Edits at a Nanobody Interface with a Bacterial Prolyl Isomerase

The surface covered here is a pocket lined with aromatic side chains, together with the loops along its rim. It belongs to a bacterial peptidyl-prolyl cis-trans isomerase, a member of a family of enzymes that speed the cis-trans switching of bonds preceding proline. The binder is a nanobody, a single antibody domain that reaches its target mainly through variable loops called CDRs. The structures are models, and every effect on binding is an estimate drawn from them that no experiment has tested.

Target sequence: MKRIFSRRLALLLVAGIFSIAGCSDQPLIGGGGGETDTASGLVKTDILLGEGGVAAARRKVTVHYTGWLYDENAPENKGKKFDSSRDSGKPYSFQLGAGQVIKGWDVGVSGMKEGGRRTLTIPPGLGYGARGYSNMIPANATLIFDVEMLGVD
Starting nanobody sequence: QVQLVESVGGLVQPGDSLRLSCAASGPNFSKYNMAWFRQVPGKEREFVSHIATDGSTVYADSVEGRFTISRDSAKRTVYLQMNTLAPEDTAAYYCAAMSKKTFLPYDPSRYDSWGQGTLVTVSS

Computed backbone of the complex, before any changes:
């Protein structure tokens, strides 16, 4: 099964602005079995649903990502970029749910499928909190990440 | 590469304090971000704390408010002050260093150099 092409959706026309059925129908918050986030304001917005394997706790996942500081006055709320795996061209792999990444990723990447793209808006409590980090992440920063799921083992 | 050596750990009682130190040898200590991890036998290595070159710190939730990481560039040493120790803090503690900036200080794979580890046992 060759799923490599689905990961190369170079452009999707960024119909993310249209985010029609995907966003409004996704049980990001009102799910019957409870919230899909931690009740701290994590927002997941699927830009493209994948078709391959599903990211689940304890699975090793491989992603491309770009992270920005949240800025309500910036396009798509994407303020200053602080990191991206695309800058080096090296995807990032981690064990989901293992605390190897910020909490907002362990929660927010869960349920993505290979080939999918998701935007995460991560409140400070699921990020770097009141401390921030270095000159990259200010105190109490809300973060935005675009995540592309490249592989689930 | 930088070589890291932790101080001798110890056996302490619940509620006690203990200070670990990690001496770095090699050039350019001031360019390394430093961290402490710990590992209980049979479990994966767990992030404890991180201190960046600019003094910015990150703590695991389980140690926030009880542990303090600091560094002394003149002595090429990083410290972990551990207060209010509990049995759950029993582990081998490892010092680690990374030269690249990253927003992922929690991830052990980002660290280039590791100490041998030192055992801290908290018993009742």
């Amino acid at each position: 099964m060759k799923r490599i092409f689905s990961r190369r959706l170079a452009l999707l026309l960024v119909a993310g602005i249209f985010s029609i059925a995907g966003c409004s129908d996704q049980p990001l918050i009102g799910g019957g079995g409870g919230e899909t986030d931690t009740a701290s304001g994590l927002v997941k917005t699927d830009i493209l649903l994948g078709e391959g394997g599903v990211a689940a706790a304890r699975r090793k996942v491989t992603v491309h990502y770009t992270g920005w500081l949240y800025d309500e006055n910036a396009p798509e709320n994407k303020g200053k970029k602080f990191d991206s795996s695309r800058d080096s061209g090296k995807p990032y792999s981690f064990q989901l749910g293992a605390g190897q990444v910020i909490k907002g990723w362990d929660v927010g990447v869960s349920g993505m499928k290979e080939g999918g793209r998701r935007t995460l808006t991560i409140p400070p409590g699921l990020g770097y909190g009141a401390r921030g980090y270095s000159n990259m992440i200010p105190a109490n920063a809300t973060l935005i990440f675009d995540v592309e799921m490249l592989g689930v083992d | 590469q930088v070589q890291l050596v932790e101080s001798v750990g110890g056996l302490v009682q619940p509620g006690d304090s203990l200070r670990l130190s990690c001496a770095a040898s090699g050039p350019n200590f001031s360019k390394y971000n430093m961290a402490w991890f710990r590992q209980v036998p049979g479990k994966e290595r767990e992030f404890v704390s991180h201190i960046a070159t600019d003094g910015s710190t990150v703590y695991a939730d389980s140690v926030e408010g009880r542990f303090t990481i600091s560094r002394d560039s003149a002595k090429r040493t990083v410290y972990l002050q551990m207060n209010t120790l509990a049995p759950e803090d029993t582990a081998a503690y490892y010092c680690a260093a990374m030269s690249k900036k990253t927003f992922l200080p929690y991830d052990p794979s980002r660290y280039d150099s590791w100490g041998q580890g030192t055992l801290v046992t908290v018993s009742s």

Residues are numbered sequentially along each chain as shown, not by an antibody scheme. At the start, the binder's CDR3 places Phe103 among the target's Tyr65, Phe82, Asp83, Trp105, Tyr128 and Phe145. Its neighbors Leu104, Tyr106, Asp107 and Arg110 cover the target's Tyr92 and the loop from Gln100 to Ile102. The binder's CDR2, chiefly His50, Asp54, Ser56 and Val58, lies along the target loop from Arg131 to Ser134. Each round below changes the working design, which is the best design found up to that point.

1. In CDR2, S56P/T57S puts a rigid proline at position 56 and trims a methyl group from position 57. What does the pair do to binding? Result: predicted affinity is essentially unchanged, and the working design stays as it was. The binder's Ser56 touches the target's Ser134 and hydrogen-bonds to its backbone. Pro56 spreads over the target's Arg131, Gly132, Tyr133 and Ser134 and keeps a backbone-to-backbone hydrogen bond with Ser134. Position 57 has only slight contact either way. Wider packing may offset the lost side-chain hydrogen bond.

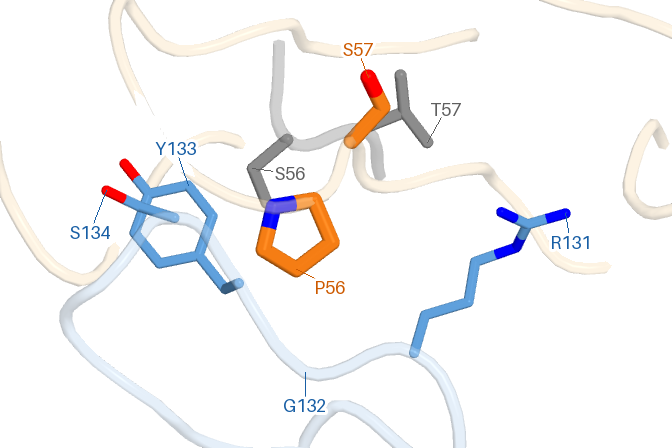
S56P/T57S in close-up, with the old side chains in gray, the new ones in orange and the target's Arg131, Gly132, Tyr133 and Ser134 in blue. Each close-up shows one of several predicted models, with close polar atoms joined by dashes; some don't hold up in repeat predictions, and the text doesn't count them.

2. R110F replaces a long, positively charged side chain late in CDR3 with an aromatic ring. How does binding respond? Result: predicted affinity increases, and Phe110 joins the working design. Both the old arginine and the new phenylalanine rest against the target's Tyr92, so the partner is the same and the chemistry differs. A plausible reason is that a nonpolar ring suits the face of a tyrosine better than a charged group does. Elsewhere, the binder's Lys101 gains contact with the target's Met136, while Pro105 loses contact with Tyr128.

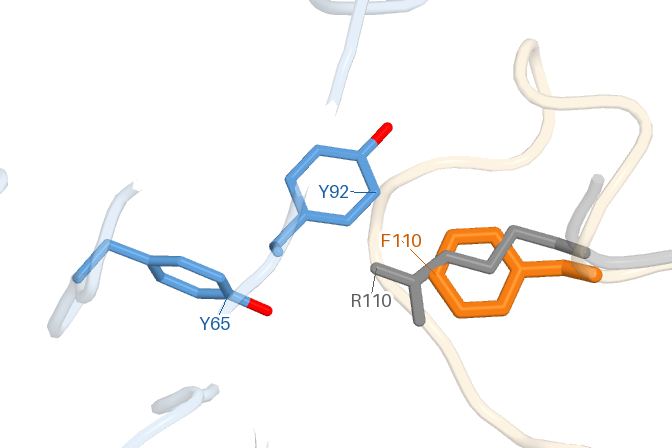
R110F in close-up, with the target's Tyr65 and Tyr92.

3. T102H/F110Y brings an imidazole ring to position 102 of CDR3 and adds a hydroxyl to the ring at 110. Does the added polarity help? Result: the pair is computed to be strongly unfavorable, so Thr102 and Phe110 remain. Thr102 had only light contact with the target's Tyr133 and Met136. His102 hydrogen-bonds to the target's Tyr65 and Asp83, and its backbone bonds to Tyr133. Tyr110 still packs on Tyr92. Against these gains, the binder's His50 and Asp54 lose their hydrogen bonds to Tyr133 and Ser134, and Ser56 loses its packing on Ser134. The new bonds may cost more in CDR2 than they return, though the two edits cannot be separated.

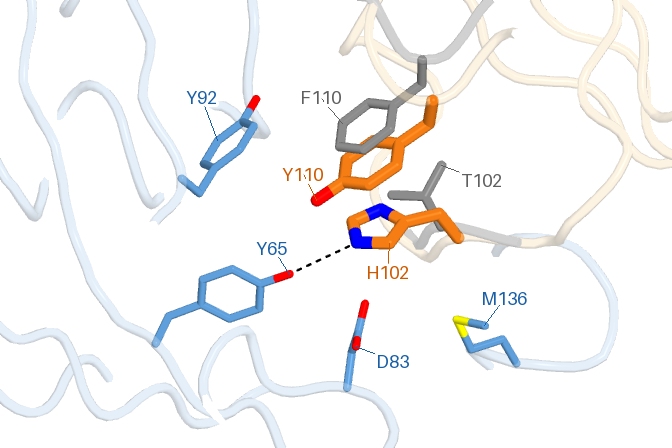
T102H/F110Y in close-up, with the target's Tyr65, Asp83, Tyr92 and Met136.

4. F103Y/Y106F moves a hydroxyl within CDR3, adding one at position 103 and removing one at 106. Is the exchange neutral? Result: predicted affinity decreases, and the working design is kept. Phe103 sat among the target's Tyr65, Phe82, Asp83, Trp105, Tyr128 and Phe145; Tyr103 instead touches Phe82, Asp83, Tyr133, Met136 and Ile137. Its backbone hydrogen bond to Tyr128 survives. Phe106 keeps all of Tyr106's packing, on Gln100, Val101, Ile102 and Tyr128. CDR2 also loses its Asp54 and Ser56 contacts with Ser134. The likeliest cause is that a polar hydroxyl fits poorly in the aromatic pocket, but a share from position 106 cannot be excluded.

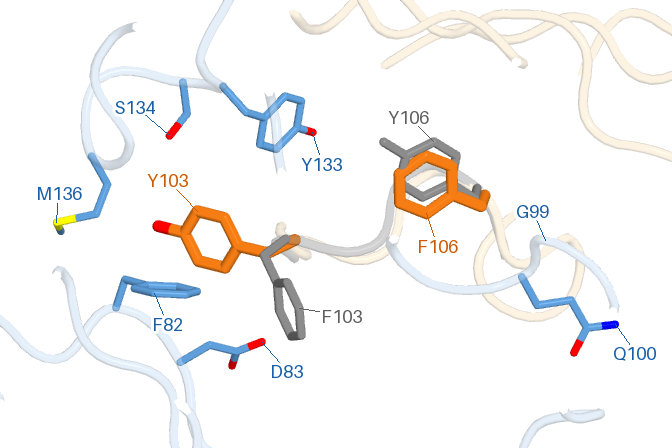
F103Y/Y106F in close-up, with the target's Phe82, Asp83, Gly99, Gln100, Tyr133, Ser134 and Met136.

5. L104E puts a negatively charged side chain where CDR3 has a greasy one. Can the site accept it? Result: predicted affinity drops sharply, and Leu104 stays. Leu104 packs on the target's Tyr92 and Val101. With Glu104 the model settles on no reliable bound arrangement, so there are no new contacts to compare. Replacing a nonpolar side chain with a charged one beside Tyr92 and Val101 is a reasonable explanation.

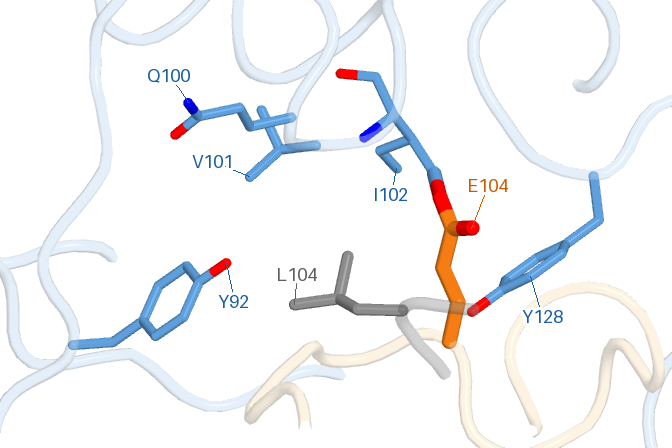
L104E in close-up, with the target's Tyr92, Gln100, Val101, Ile102 and Tyr128.

6. D54R reverses the charge at a CDR2 position facing the target's rim loop. What follows? Result: the edit is computed to be highly unfavorable, and Asp54 is retained. Asp54 hydrogen-bonds to the target's Ser134 and packs against it. Arg54 gives up both contacts and rests on the neighboring Asn135, while the binder's Ser56 also loses its packing on Ser134. The longer, oppositely charged side chain probably cannot replace the compact acid here.

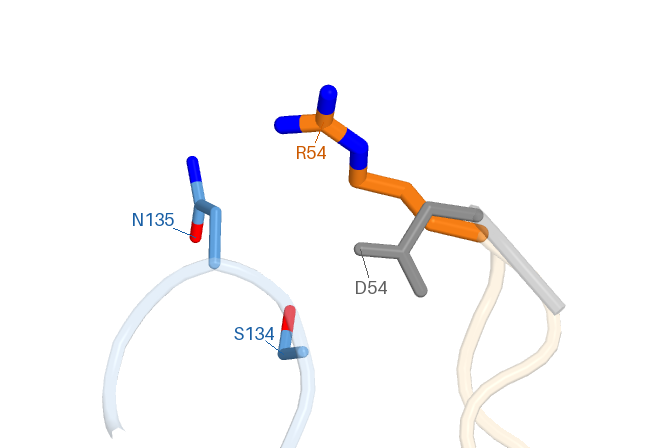
D54R in close-up, with the target's Ser134 and Asn135.

7. L104Y/Y106H enlarges one CDR3 side chain and replaces a nearby phenol with a smaller, more polar ring. Do the two edits compensate for each other? Result: predicted affinity falls by a large margin, and neither edit is carried forward. Tyr104 gains hydrogen bonds to the target's Tyr65 and Asp83 and packs on Tyr65 and Tyr92, but gives up Val101. His106 keeps Gln100, Val101 and Ile102 but loses Tyr128. The whole binder shifts, and the Asp54 and Ser56 contacts with Ser134 disappear. The bulkier side chain at 104 may force that shift, though the pair does not show which edit is responsible.

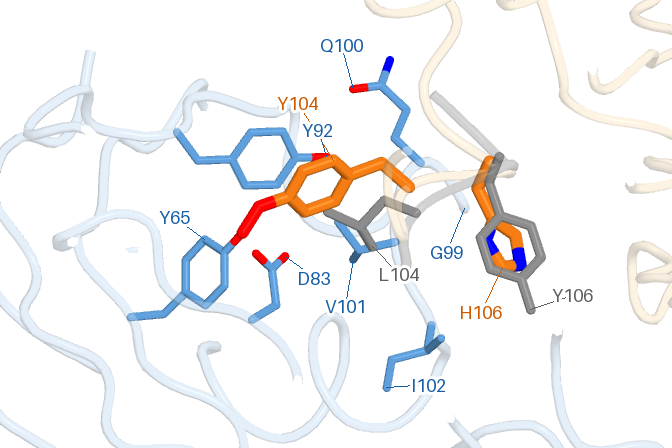
L104Y/Y106H in close-up, with the target's Tyr65, Asp83, Tyr92, Gly99, Gln100, Val101 and Ile102.

8. K101Y/L104N exchanges a charge for an aromatic ring at one CDR3 position and a greasy side chain for a polar, uncharged one at another. Where does the balance fall? Result: there is next to no change in predicted affinity, and the working design stands. Tyr101 packs on the target's Met136, as Lys101 did. Asn104 loses packing on Tyr92 but hydrogen-bonds to it and to the backbone of Gln100, while still touching Val101. Asp54's hydrogen bond and Ser56's packing, both to Ser134, are lost. The new hydrogen bonds may pay for the lost contacts.

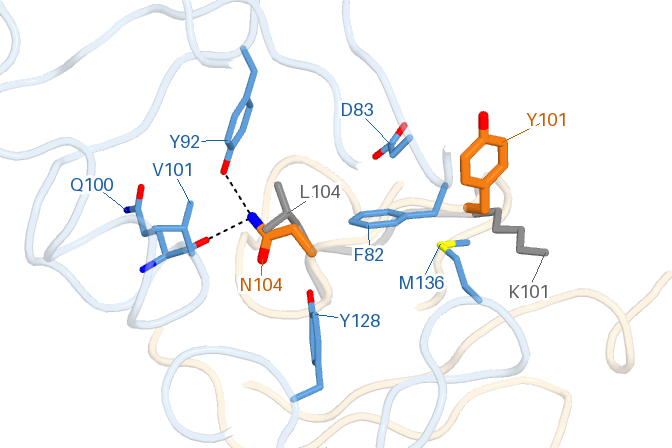
K101Y/L104N in close-up, with the target's Phe82, Asp83, Tyr92, Gln100, Val101, Tyr128 and Met136.

9. D54V keeps a compact side chain in CDR2 but removes its charge. Is size enough? Result: predicted affinity decreases, and Asp54 remains. Val54 still packs on the target's Ser134 but cannot form the hydrogen bond that Asp54 made there. The binder's Ala52 picks up contact with Ser134, and Thr102 gains a backbone hydrogen bond to Tyr133, yet Ser56 loses its packing on Ser134. The missing polar group is the simplest explanation.

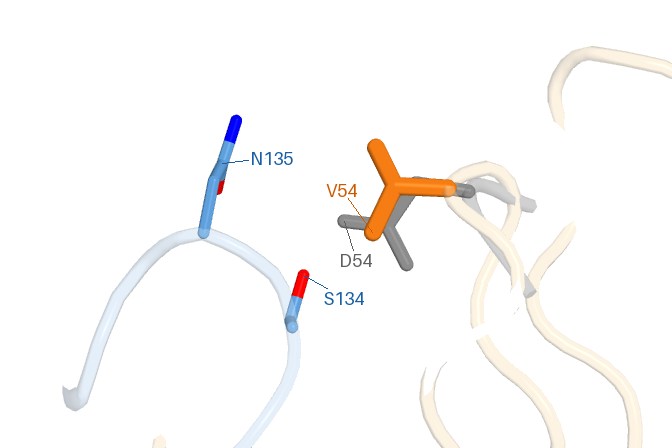
D54V in close-up, with the target's Ser134 and Asn135.

10. S56P returns to a CDR2 substitution from the first round, now without T57S and with Phe110 in place. Does it behave the same way? Result: this time predicted affinity falls steeply, and Ser56 is kept. Ser56 packs on the target's Tyr133 and Ser134 and hydrogen-bonds to the backbone of Ser134. Pro56 retains only the packing on Ser134, without the broader reach seen earlier. The lost contacts fit the decline, but its size and the contrast with the first round are not explained by them.

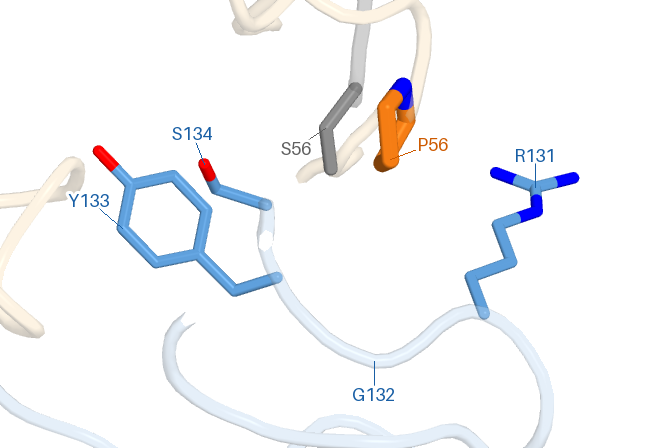
S56P in close-up, with the target's Arg131, Gly132, Tyr133 and Ser134.

11. L104P keeps a nonpolar side chain in CDR3 but makes the backbone more rigid. Is being nonpolar sufficient? Result: the edit is computed to be severely unfavorable, and Leu104 stays. Leucine's packing on the target's Tyr92 and Val101 has no readable replacement, because the model finds no dependable placement for the binder. Proline's restricted backbone may not suit this point in the loop.

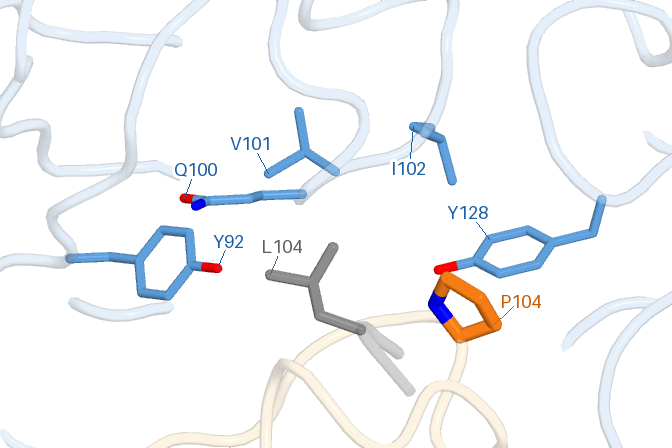
L104P in close-up, with the target's Tyr92, Gln100, Val101, Ile102 and Tyr128.

12. V58I/Y106W enlarges two side chains, adding a methylene in CDR2 and a broader aromatic system in CDR3. Is there room? Result: predicted affinity increases, and both edits enter the working design. Val58 touched the target's Tyr133; Ile58 reaches Tyr128 as well. Trp106 packs on the same residues as Tyr106 did: Gln100, Val101, Ile102 and Tyr128. Extra nonpolar surface at both places is a likely reason, with the share of each edit unresolved.

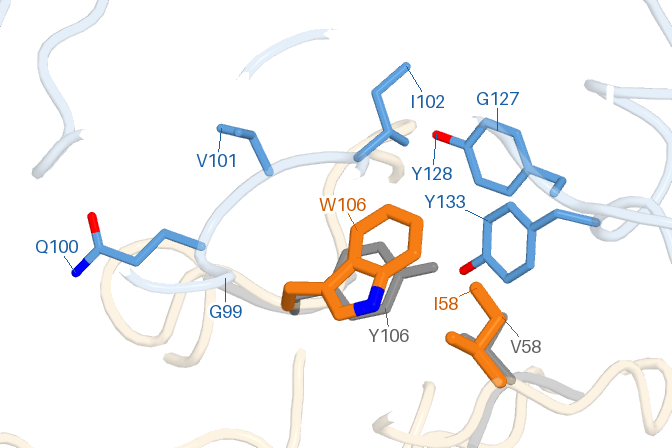
V58I/Y106W in close-up, with the target's Gly99, Gln100, Val101, Ile102, Gly127, Tyr128 and Tyr133.

13. K101L swaps a charged CDR3 side chain for a greasy one. What does the rim make of it? Result: predicted affinity decreases greatly, and Lys101 is retained. Lys101 has only light contact with the target's Asn135 and Met136, whereas Leu101 packs on Tyr133 and Met136. Thr102 also gains a backbone hydrogen bond to Tyr133, but Ala52 and Ser56 lose their packing on that same tyrosine. These modest trades do not account for so large a drop.

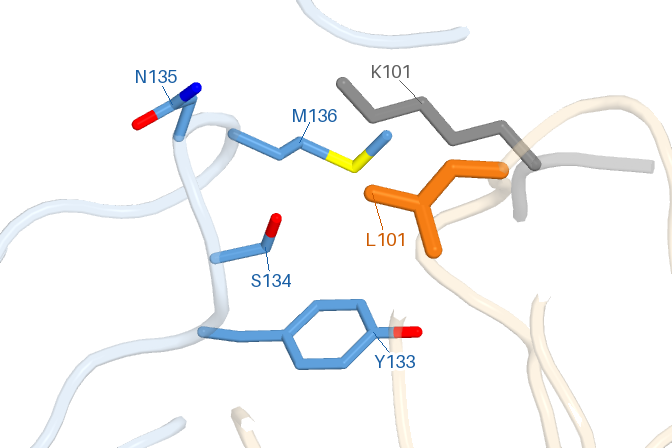
K101L in close-up, with the target's Tyr133, Ser134, Asn135 and Met136.

14. Y59N/W106Y shortens a CDR2 side chain and restores the earlier tyrosine in CDR3. How do the two fare together? Result: the combination is computed to be unfavorable, and Tyr59 and Trp106 stay. Tyr59 packs on the target's Arg131, which Asn59 hardly meets. Tyr106 keeps the packing of Trp106 on Gln100, Val101, Ile102 and Tyr128, while Ser56 loses contact with Tyr133. Less aromatic surface at both positions may explain the decline, but the edits are not separated.

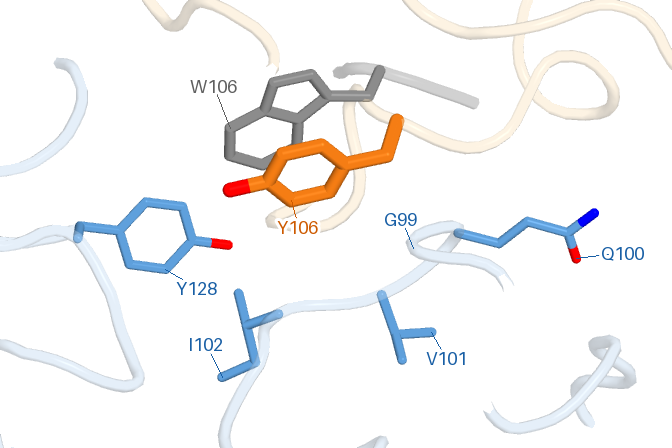
W106Y in close-up, with the target's Gly99, Gln100, Val101, Ile102 and Tyr128.

15. L104G strips a CDR3 position of its side chain altogether. How much does that side chain matter? Result: predicted affinity plunges, and Leu104 remains. The leucine's packing on the target's Tyr92 and Val101 goes, and the model offers no trustworthy bound arrangement to inspect. Glycine has no side chain with which to fill that contact, and it also makes the loop more flexible.

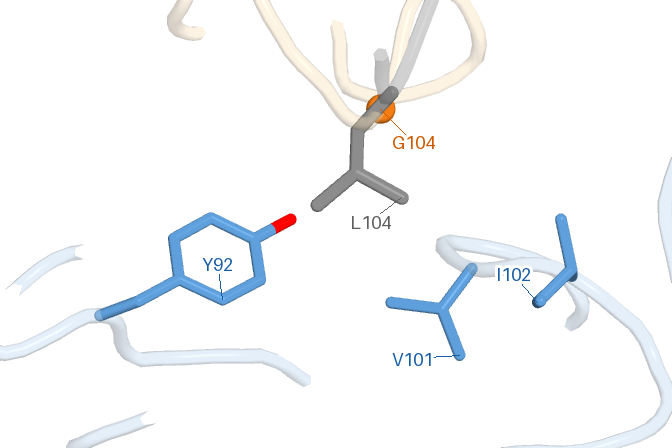
L104G in close-up, with the target's Tyr92, Val101 and Ile102.

16. S56F replaces a small polar CDR2 side chain with a large aromatic one. What does the rim loop do with it? Result: predicted affinity increases greatly, and Phe56 joins the working design. Ser56 packed on the target's Tyr133 and hydrogen-bonded to the backbone of Ser134. Phe56 gives up that bond but packs across Arg131, Gly132, Tyr133 and Ser134. The binder shifts: Asp54 bonds to the backbone of Asn135, Thr57 forms a backbone hydrogen bond to Arg131, and Thr102 bonds to Asp83. Ala52, Ile58 and Tyr59 each lose a contact. Broad nonpolar packing probably outweighs the lost bond.

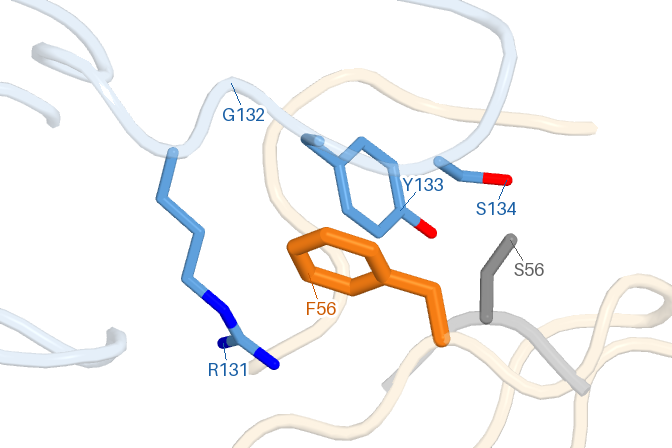
S56F in close-up, with the target's Arg131, Gly132, Tyr133 and Ser134.

The best design overall carries S56F, V58I, Y106W and R110F, and its predicted affinity is far above that of the start.

Final nanobody sequence: QVQLVESVGGLVQPGDSLRLSCAASGPNFSKYNMAWFRQVPGKEREFVSHIATDGFTIYADSVEGRFTISRDSAKRTVYLQMNTLAPEDTAAYYCAAMSKKTFLPWDPSFYDSWGQGTLVTVSS

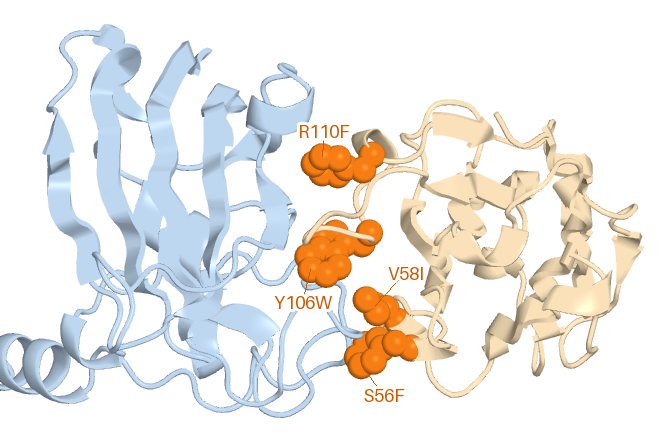
The whole final complex, with the target in pale blue, the binder in pale orange and the side chains that differ from the start as orange spheres.

What does this target want from a binder? The predictions favor a nonpolar aromatic anchor in the pocket, the role of the binder's Phe103 among the target's Tyr65, Phe82, Trp105, Tyr128 and Phe145. Tyrosine there came out worse, though only alongside another edit. Next to it, position 104 favors leucine against Tyr92 and Val101. Glutamate, proline and glycine are all predicted to be very harmful; asparagine is tolerated only in a pair with K101Y, and tyrosine failed in a pair.

Position 106 favors a large aromatic side chain, with tryptophan in the better-ranked designs, but it was never tested alone. At 110, phenylalanine beats arginine beside Tyr92; tyrosine remains unresolved because it came with T102H. Lys101 is best not changed to leucine, for reasons the contacts leave open.

Along the rim loop, position 54 favors aspartate, which can hydrogen-bond to Ser134; arginine and valine both rank lower. Position 56 favors a broad aromatic ring over Arg131 to Ser134, while proline there is unreliable. Isoleucine at 58 looks helpful, though its effect is not separated from that of Trp106. Finally, new hydrogen bonds are a poor guide by themselves: T102H/F110Y and L104Y/Y106H both gained some and were still predicted to bind much more weakly, as contacts elsewhere were lost.